User: What surface of the photosystem II reaction center protein Psb28 does this nanobody cover?

Target: MAVIQFIQGVNEDVIPDVRLTRSRDGSTGTATFRFANPKVLEAQTTNKGTITGMYLVDEEGELVTRDVNARFVNGKPQGIEAVYIMQSKEDWDRFMRFMERYSEDNGLTFTKANST

Starting nanobody: EVQLVESGGGVVQPGGSLRLSCAASGFDFSFRPMYWYRQAAGIERELIASITPFGRTNYVDSVKGRFTISRDNSENTMYLQMNSLRAEDTGLYYCASAKEVVFTRKPVEMDYWGQGTLVTVSS

Modelled complex:
């Protein structure tokens, strides 16, 4: 079981798109998470604490990033963008194990063919 | 410049086997999911198989159990082992990849294509 949290212990149920990039010299990889209208920005959720980061939680433990930015349009929350950086093959492999579990649980496809 | 070059196509009898290769250059192959498509005469290209950077595979039902996709990241090469070939498998086979690597519920569009390798299954 794999979940994403912005407040530790509070699961985020909105499913993001996750884009992977690599630096020009290949030394780092970056995962950019984009959440449209995430639950954590709703009034009821904000009473459970403040956003301290993005936590990727599975059976192996948690991965964390503090690079989390809310987006607002006309004073209303629109989304969250969070950036997770990978600096080694070990970081890449660990992140990919999380993403595989999360994708299976939530219907994301990394390489799924869309026949429609 | 990204280049994808397929090879291994040919003429085989029904029930036969072929192994296709896709040599990649000009991008970080080990970072990217890779895809096989095929195109029969008069039809749109169809996705038939995909493989993640760490080897998780997916297939359309029509090839499942007969075709095996694999990759060798050290050689920047993807493979398609095709067994129990049928006349309906005849077509032009392409390897492909996308410019962006994304996890999404949306359809994934390919930006990079090889020229294709022809497979003919004739009785």
């Amino acid at each position: 079981m794999a979940v994403i949290q912005f407040i530790q212990g509070v699961n985020e149920d909105v499913i993001p798109d996750v884009r992977l990039t690599r630096s020009r010299d290949g030394s780092t990889g970056t995962a950019t998470f984009r959440f449209a209208n995430p639950k954590v920005l709703e009034a009821q959720t904000t009473n459970k604490g403040t956003i301290t980061g993005m936590y990727l939680v599975d059976e192996e433990g948690e991965l964390v990033t503090r690079d989390v930015n809310a987006r607002f349009v006309n004073g209303k929350p629109q989304g969250i963008e969070a950036v997770y950086i990978m600096q080694s093959k070990e970081d890449w492999d660990r992140f990919m194990r999380f993403m595989e579990r999360y994708s299976e649980d939530n219907g994301l496809t990394f390489t799924k063919a869309n026949s429609t | 410049e990204v280049q994808l070059v397929e090879s291994g196509g040919g003429v085989v009898q029904p029930g036969g086997s072929l192994r296709l290769s896709c040599a990649a250059s000009g991008f970080d192959f080990s970072f990217r999911p890779m895809y096989w498509y095929r195109q029969a005469a008069g039809i749109e290209r169809e996705l038939i198989a995909s493989i993640t950077p760490f080897g998780r595979t997916n297939y359309v039902d029509s090839v499942k159990g007969r075709f095996t996709i694999s990759r060798d990241n050290s050689e920047n090469t993807m493979y398609l082992q095709m067994n129990s070939l049928r006349a309906e498998d005849t077509g032009l086979y392409y390897c492909a990849s996308a410019k962006e690597v994304v996890f999404t519920r949306k359809p994934v569009e390919m930006d990079y294509w090889g020229q294709g390798t022809l497979v003919t299954v004739s009785s």

Expert: It covers a strand from D17 to R22, a helix face bearing W92, M96, M99 and E100, and the C-terminal loop around F110. Numbering is sequential along each chain and follows no antibody scheme. All structures and outcomes here are predictions, with no measured affinities behind them.

User: In CDR3, R105 lies against target I15 and L108. What does R105K do?

Expert: The mutant ranks about the same, so the starting design remains the running best. Lysine touches target G107 and hydrogen-bonds to the backbone of target N106, apparently an even trade.

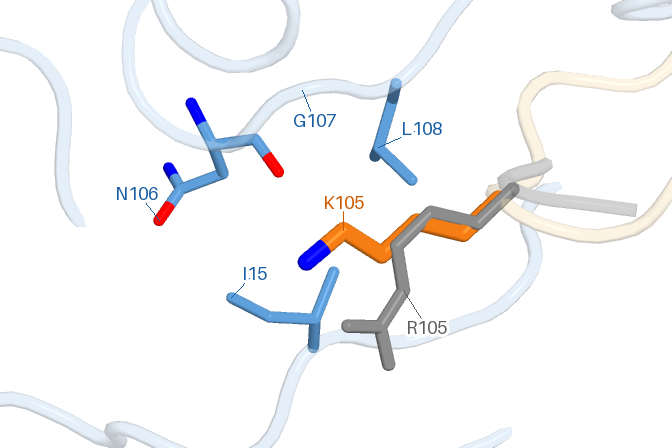
R105K near target I15, N106, G107 and L108, with the old side chain gray, the new one orange and target residues blue. The close-ups each come from a single predicted structure, whose polar contacts are dashed; the description keeps to bonds found in a majority of the models.

User: F31 in CDR1 touches target L20, T21, R22 and W92, while P53 in CDR2 meets target F110. What about F31E with P53Q?

Expert: Predicted affinity decreases. The mutant has no reliably modelled pose. Both mutations put polar groups where nonpolar rings meet the target, a plausible cost, but their effects cannot be separated.

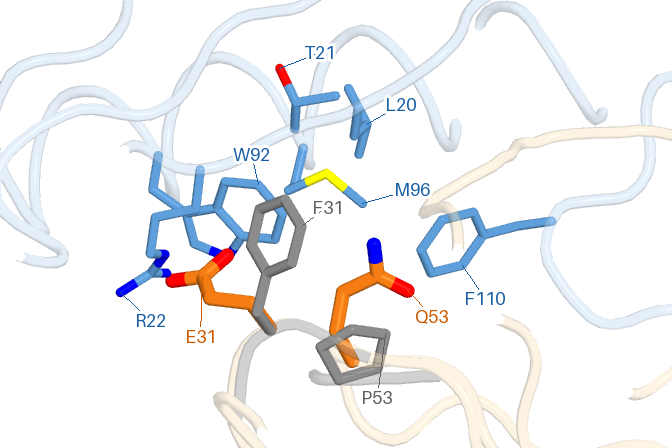
F31E and P53Q, overlaid on the earlier pose, near target L20, R22, W92 and F110.

User: P33 in CDR1 rests on target F110 and T111, and R56 in CDR2 forms salt bridges with target E100 and E104. How does P33E with R56I fare?

Expert: It ranks far worse, and its placement is uncertain. Removing a positive charge and adding a negative one probably suits this acidic region poorly, though losing proline's rigidity could also matter.

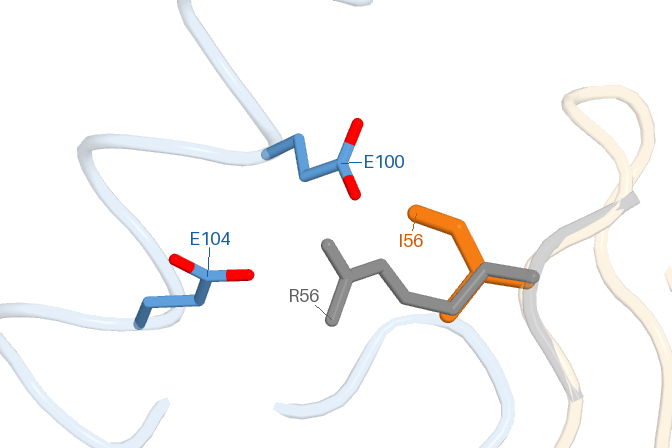
R56I, overlaid on the earlier pose, beside target E100 and E104.

User: S50 in CDR2 touches target T111. What happens with S50Y?

Expert: The ranking hardly moves. Tyrosine contacts target F110 instead, and binder F54 also reaches that ring, but the rearrangement brings no evident advantage.

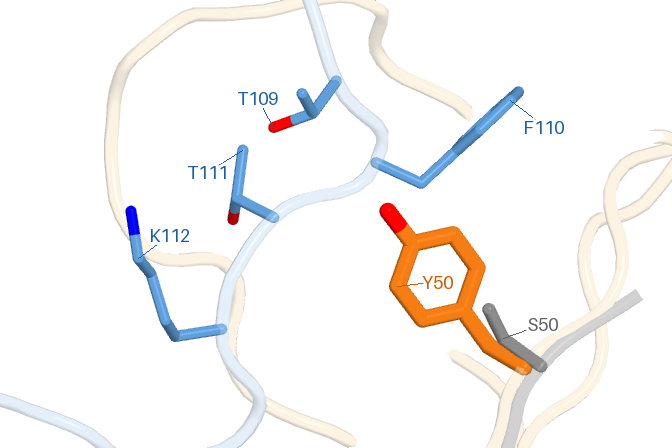
S50Y beside target F110 and T111.

User: Back in CDR3, R105 contacts target I15 and L108, and K106 pairs with target D17. What of R105L with K106R?

Expert: Predicted affinity is essentially unchanged. Leucine keeps the packing, suggesting that binder position 105 needs no charge. Arginine keeps the salt bridge but approaches the positive target R19. That may offset new contacts from binder Y35 to target T111 and A113, and from binder V102 to target T111.

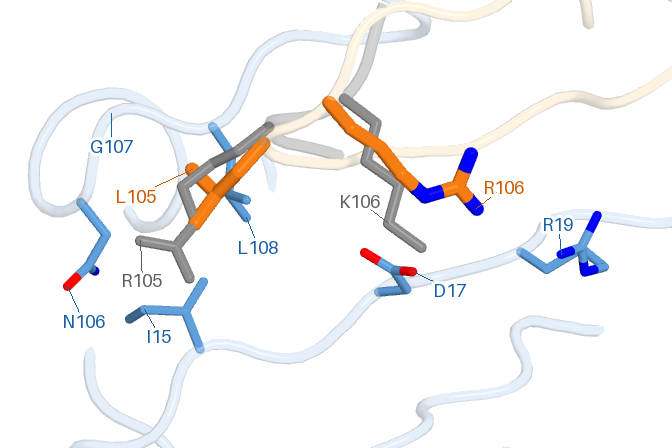
R105L and K106R near target I15, D17, R19 and L108.

User: F103 in CDR3 nestles among target V18, L20, M96, M99 and F110, and its backbone bonds to that of V18. How about F103V?

Expert: This mutant ranks worse. No dependable pose emerges, but valine is probably too short to fill the hydrophobic pocket between strand, helix and loop.

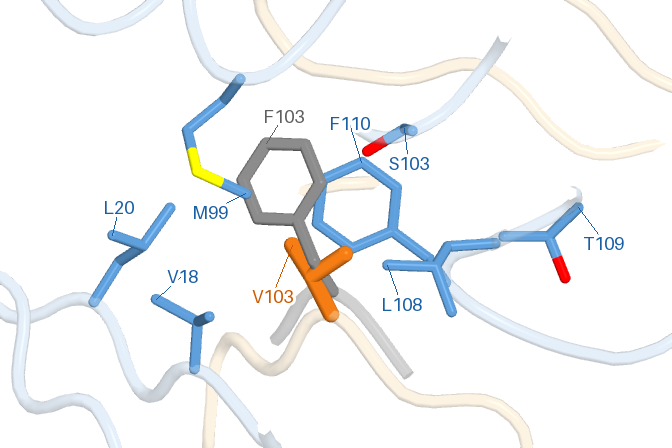
F103V among target V18, L20, M99 and F110.

User: N58 in CDR2 only grazes target T111. Does N58H change anything?

Expert: It ranks level with the running best. Histidine also just brushes target T111, so the position seems peripheral. Elsewhere, binder F103 gains contact with target L108, while binder L47 leaves target A113.

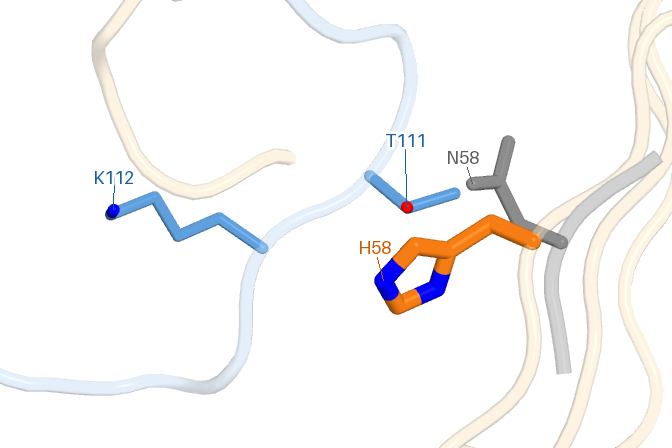
N58H near target T111 and K112.

User: What if F103, in its pocket around target L20 and M99, is changed by F103N?

Expert: Predicted affinity decreases sharply, and the complex cannot be modelled with confidence. Asparagine is both smaller and polar, so it would likely leave a gap and give up water without finding good hydrogen-bond partners.

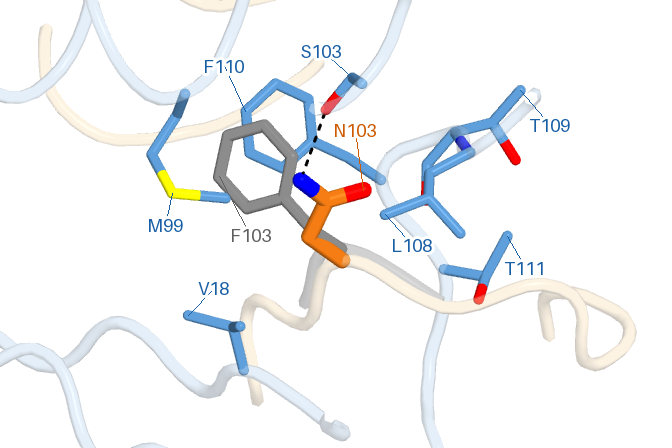
F103N among target V18, M99, L108 and F110.

User: Y35 in CDR1 leans on target T111. What does Y35F do?

Expert: The mutant ranks better and becomes the running best. Phenylalanine touches both T111 and A113 of the target. Binder Y37 gains a hydrogen bond to the backbone of target N114, and the backbone of binder V102 bonds with target T111. Dropping the hydroxyl may let the target's C-terminal loop settle more snugly.

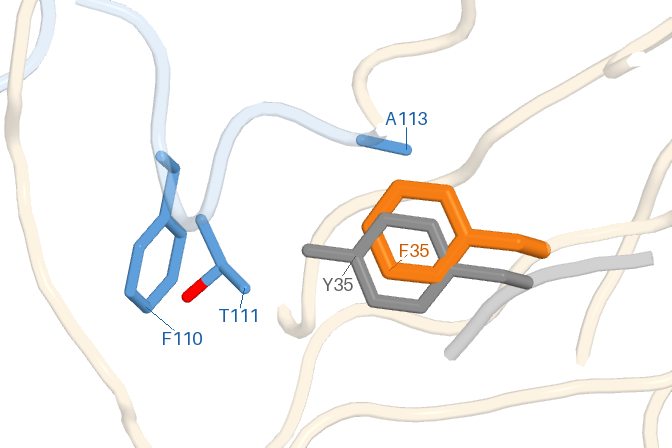
Y35F beside target F110, T111 and A113.

User: With Y35F in place, binder F31 touches target L20, T21, R22 and W92, and P107 in CDR3 touches target N114. What about F31Y with P107Y?

Expert: The pair ranks worse. Y31 keeps only target R22 and W92, while Y107 meets target K112. Despite new hydrogen bonds elsewhere, binder P33, F35 and Y37 lose their respective contacts with target T111, A113 and N114. Those losses may explain the decline, though this mutant alone cannot assign it to either mutation.

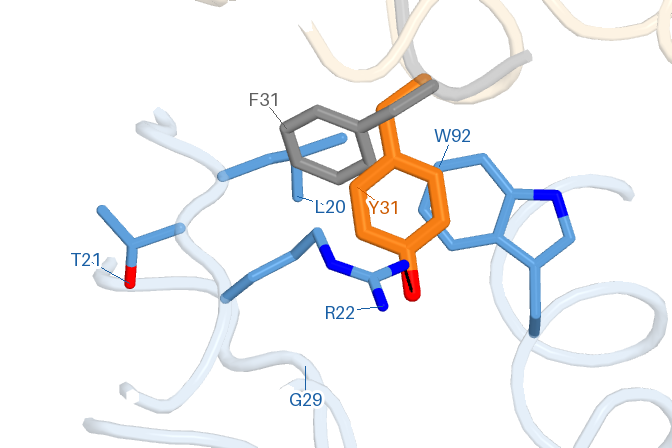
F31Y, from the double mutant, near target L20, T21, R22 and W92.

User: And F31Y alone, at that same patch of target strand and W92?

Expert: Predicted affinity decreases here too. Tyrosine again loses target L20 and T21, and the same loop contacts disappear. The added hydroxyl is enough to do harm, perhaps because it displaces the ring from the strand.

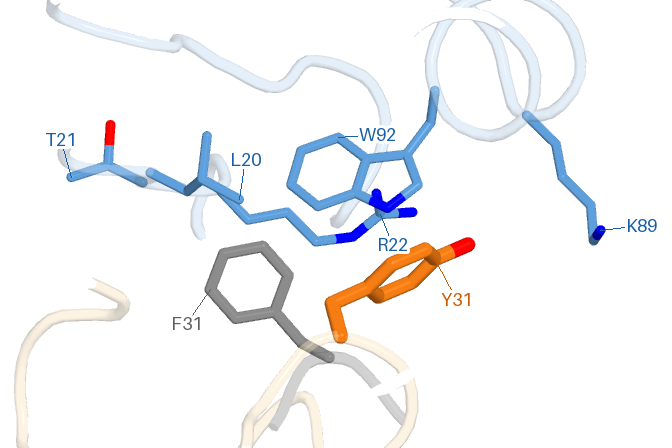
F31Y alone near target L20, T21, R22 and W92.

User: T104 in CDR3 hydrogen-bonds to target D17 and pairs backbones with target T109. How does T104S compare?

Expert: It ranks worse. Serine keeps both interactions, so the local bonds do not explain this. Binder P33, F35 and Y37 again lose contacts with target T111, A113 and N114; threonine's methyl group may help hold CDR3 in a shape that supports them.

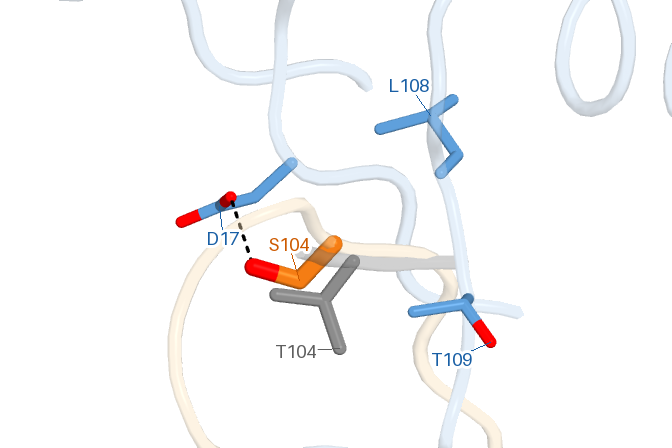
T104S beside target D17, L108 and T109.

User: F54 in CDR2 now lies on target W92 and M96, and binder P107 on target N114. What comes of F54R with P107Y?

Expert: Predicted affinity increases, and both mutations join Y35F in the running best. R54 keeps contact with target M96 and forms a salt bridge with target E100. Y107 spreads across target K112, A113 and N114, while framework L47 pairs backbones with target S115. Arginine plausibly suits a helix face that mixes nonpolar and acidic groups, but either mutation could be responsible.

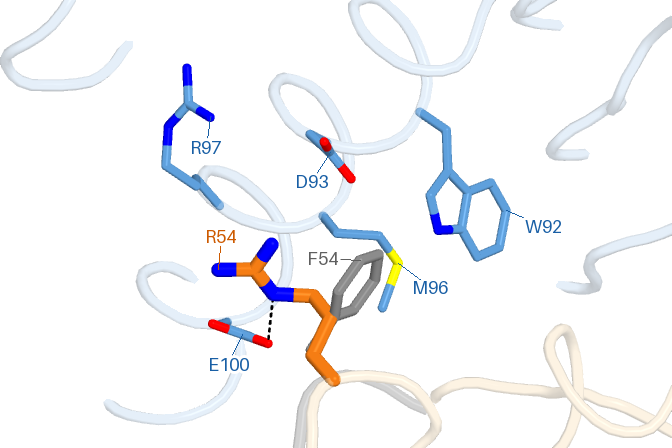
F54R against target W92, D93, M96 and E100.

User: S30 in CDR1 has no lasting target contact, and binder K106 pairs with target D17. What about S30D with K106R?

Expert: This mutant ranks better, and both mutations are carried forward. D30 forms a salt bridge with target R22, R106 keeps the one with target D17, and binder R56 gains packing against target E100. The new charge pair is a plausible cause, especially as K106R made no difference alongside R105L, but neither mutation is tested alone.

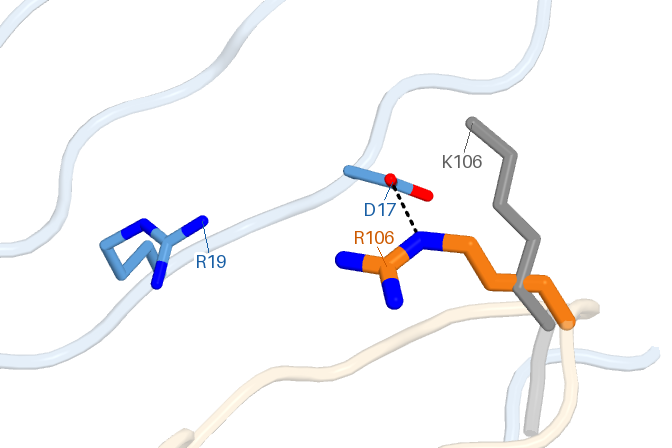
K106R near target D17 and R19.

User: Binder F103 now touches target V18, L20, M96, M99, L108 and F110. What does F103V do in this background?

Expert: It ranks far worse than the running best. Valine preserves the backbone bond to target V18 but no longer packs against V18, L20 or M96. Framework contacts with target S115 and T116 also vanish. The gains elsewhere apparently cannot make up for an underfilled pocket.

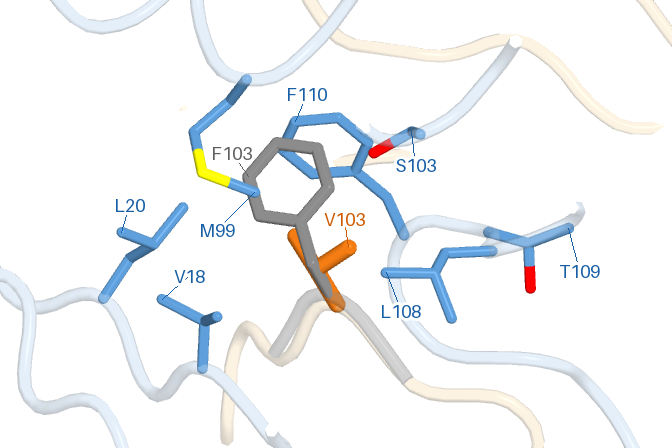
F103V in the later design, among target V18, L20, M99, L108 and F110.

User: Binder T104 still bonds with target D17 and T109. And T104I?

Expert: There is a large decrease in predicted affinity. Isoleucine touches target D17 without hydrogen-bonding, the backbone bond to target T109 is gone, and the framework loses contacts with target S115 and T116. A nonpolar group probably fits poorly against that carboxylate. Together with T104S, this suggests that threonine's hydroxyl and branched shape both matter.

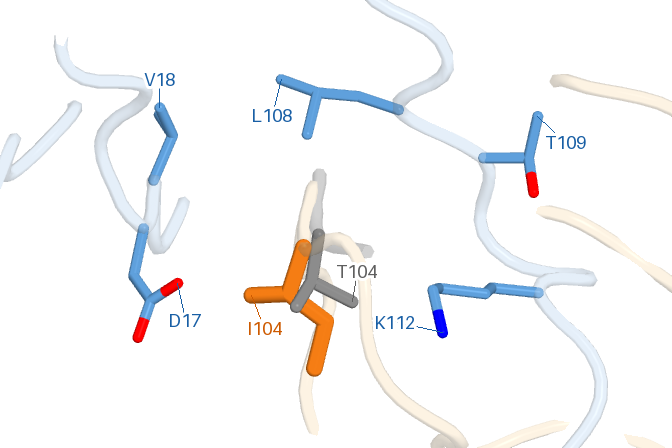
T104I near target D17, V18 and T109.

User: Binder F31 sits on target L20, T21, R22 and W92. V102 in CDR3 touches target V18 and R19 and bonds through its backbone to target T111. How does F31E with V102L fare?

Expert: It ranks far worse, with no trustworthy pose to inspect. Both mutants containing F31E decline, consistent with a need for the nonpolar ring, but leucine could also disturb CDR3.

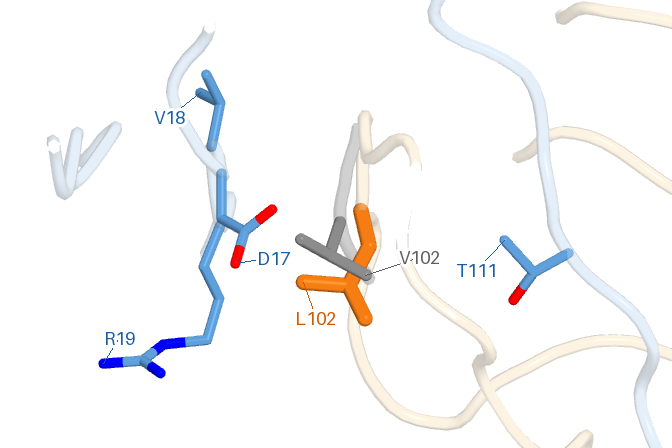
V102L near target V18, R19 and T111.

User: Which design is best overall?

Expert: The one carrying S30D, Y35F, F54R, K106R and P107Y. It ranks far better than the start, and its interface is predicted with confidence.

Final nanobody: EVQLVESGGGVVQPGGSLRLSCAASGFDFDFRPMFWYRQAAGIERELIASITPRGRTNYVDSVKGRFTISRDNSENTMYLQMNSLRAEDTGLYYCASAKEVVFTRRYVEMDYWGQGTLVTVSS

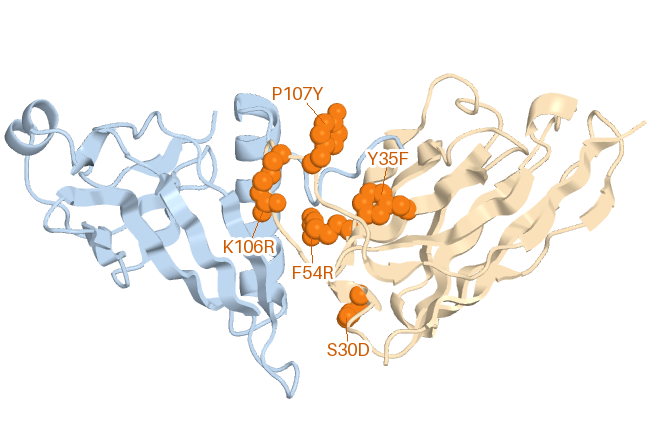
The final complex, with the target pale blue, the binder pale orange and side chains that differ from the start as orange spheres.

User: What does this target want from a binder?

Expert: The predictions favor a CDR3 whose residues 101 to 104 pair backbones with the target's strand at V18 and L20 and its loop at T109 and T111. Within that stretch, they favor a large hydrophobic ring at binder position 103 and threonine at 104. Phenylalanine is also preferred at binder 31, against the strand and target W92, and at binder 35, against the loop.

Around this core, the best-ranked design matches charges: binder D30 faces target R22, binder R54 and R56 face the acidic helix, and binder R106 faces target D17. Binder Y107 and the framework cover the target's tail. The mutations at 30, 54, 106 and 107 arrive in pairs, so their individual value is uncertain. Binder positions 50, 58 and 105 tolerate the replacements tried.

The predictions argue against a small or polar residue at binder 103, serine or isoleucine at 104, and tyrosine at 31. On the weaker evidence of paired mutations, they also discourage glutamate at 31 or 33 and removing the positive charge at 56.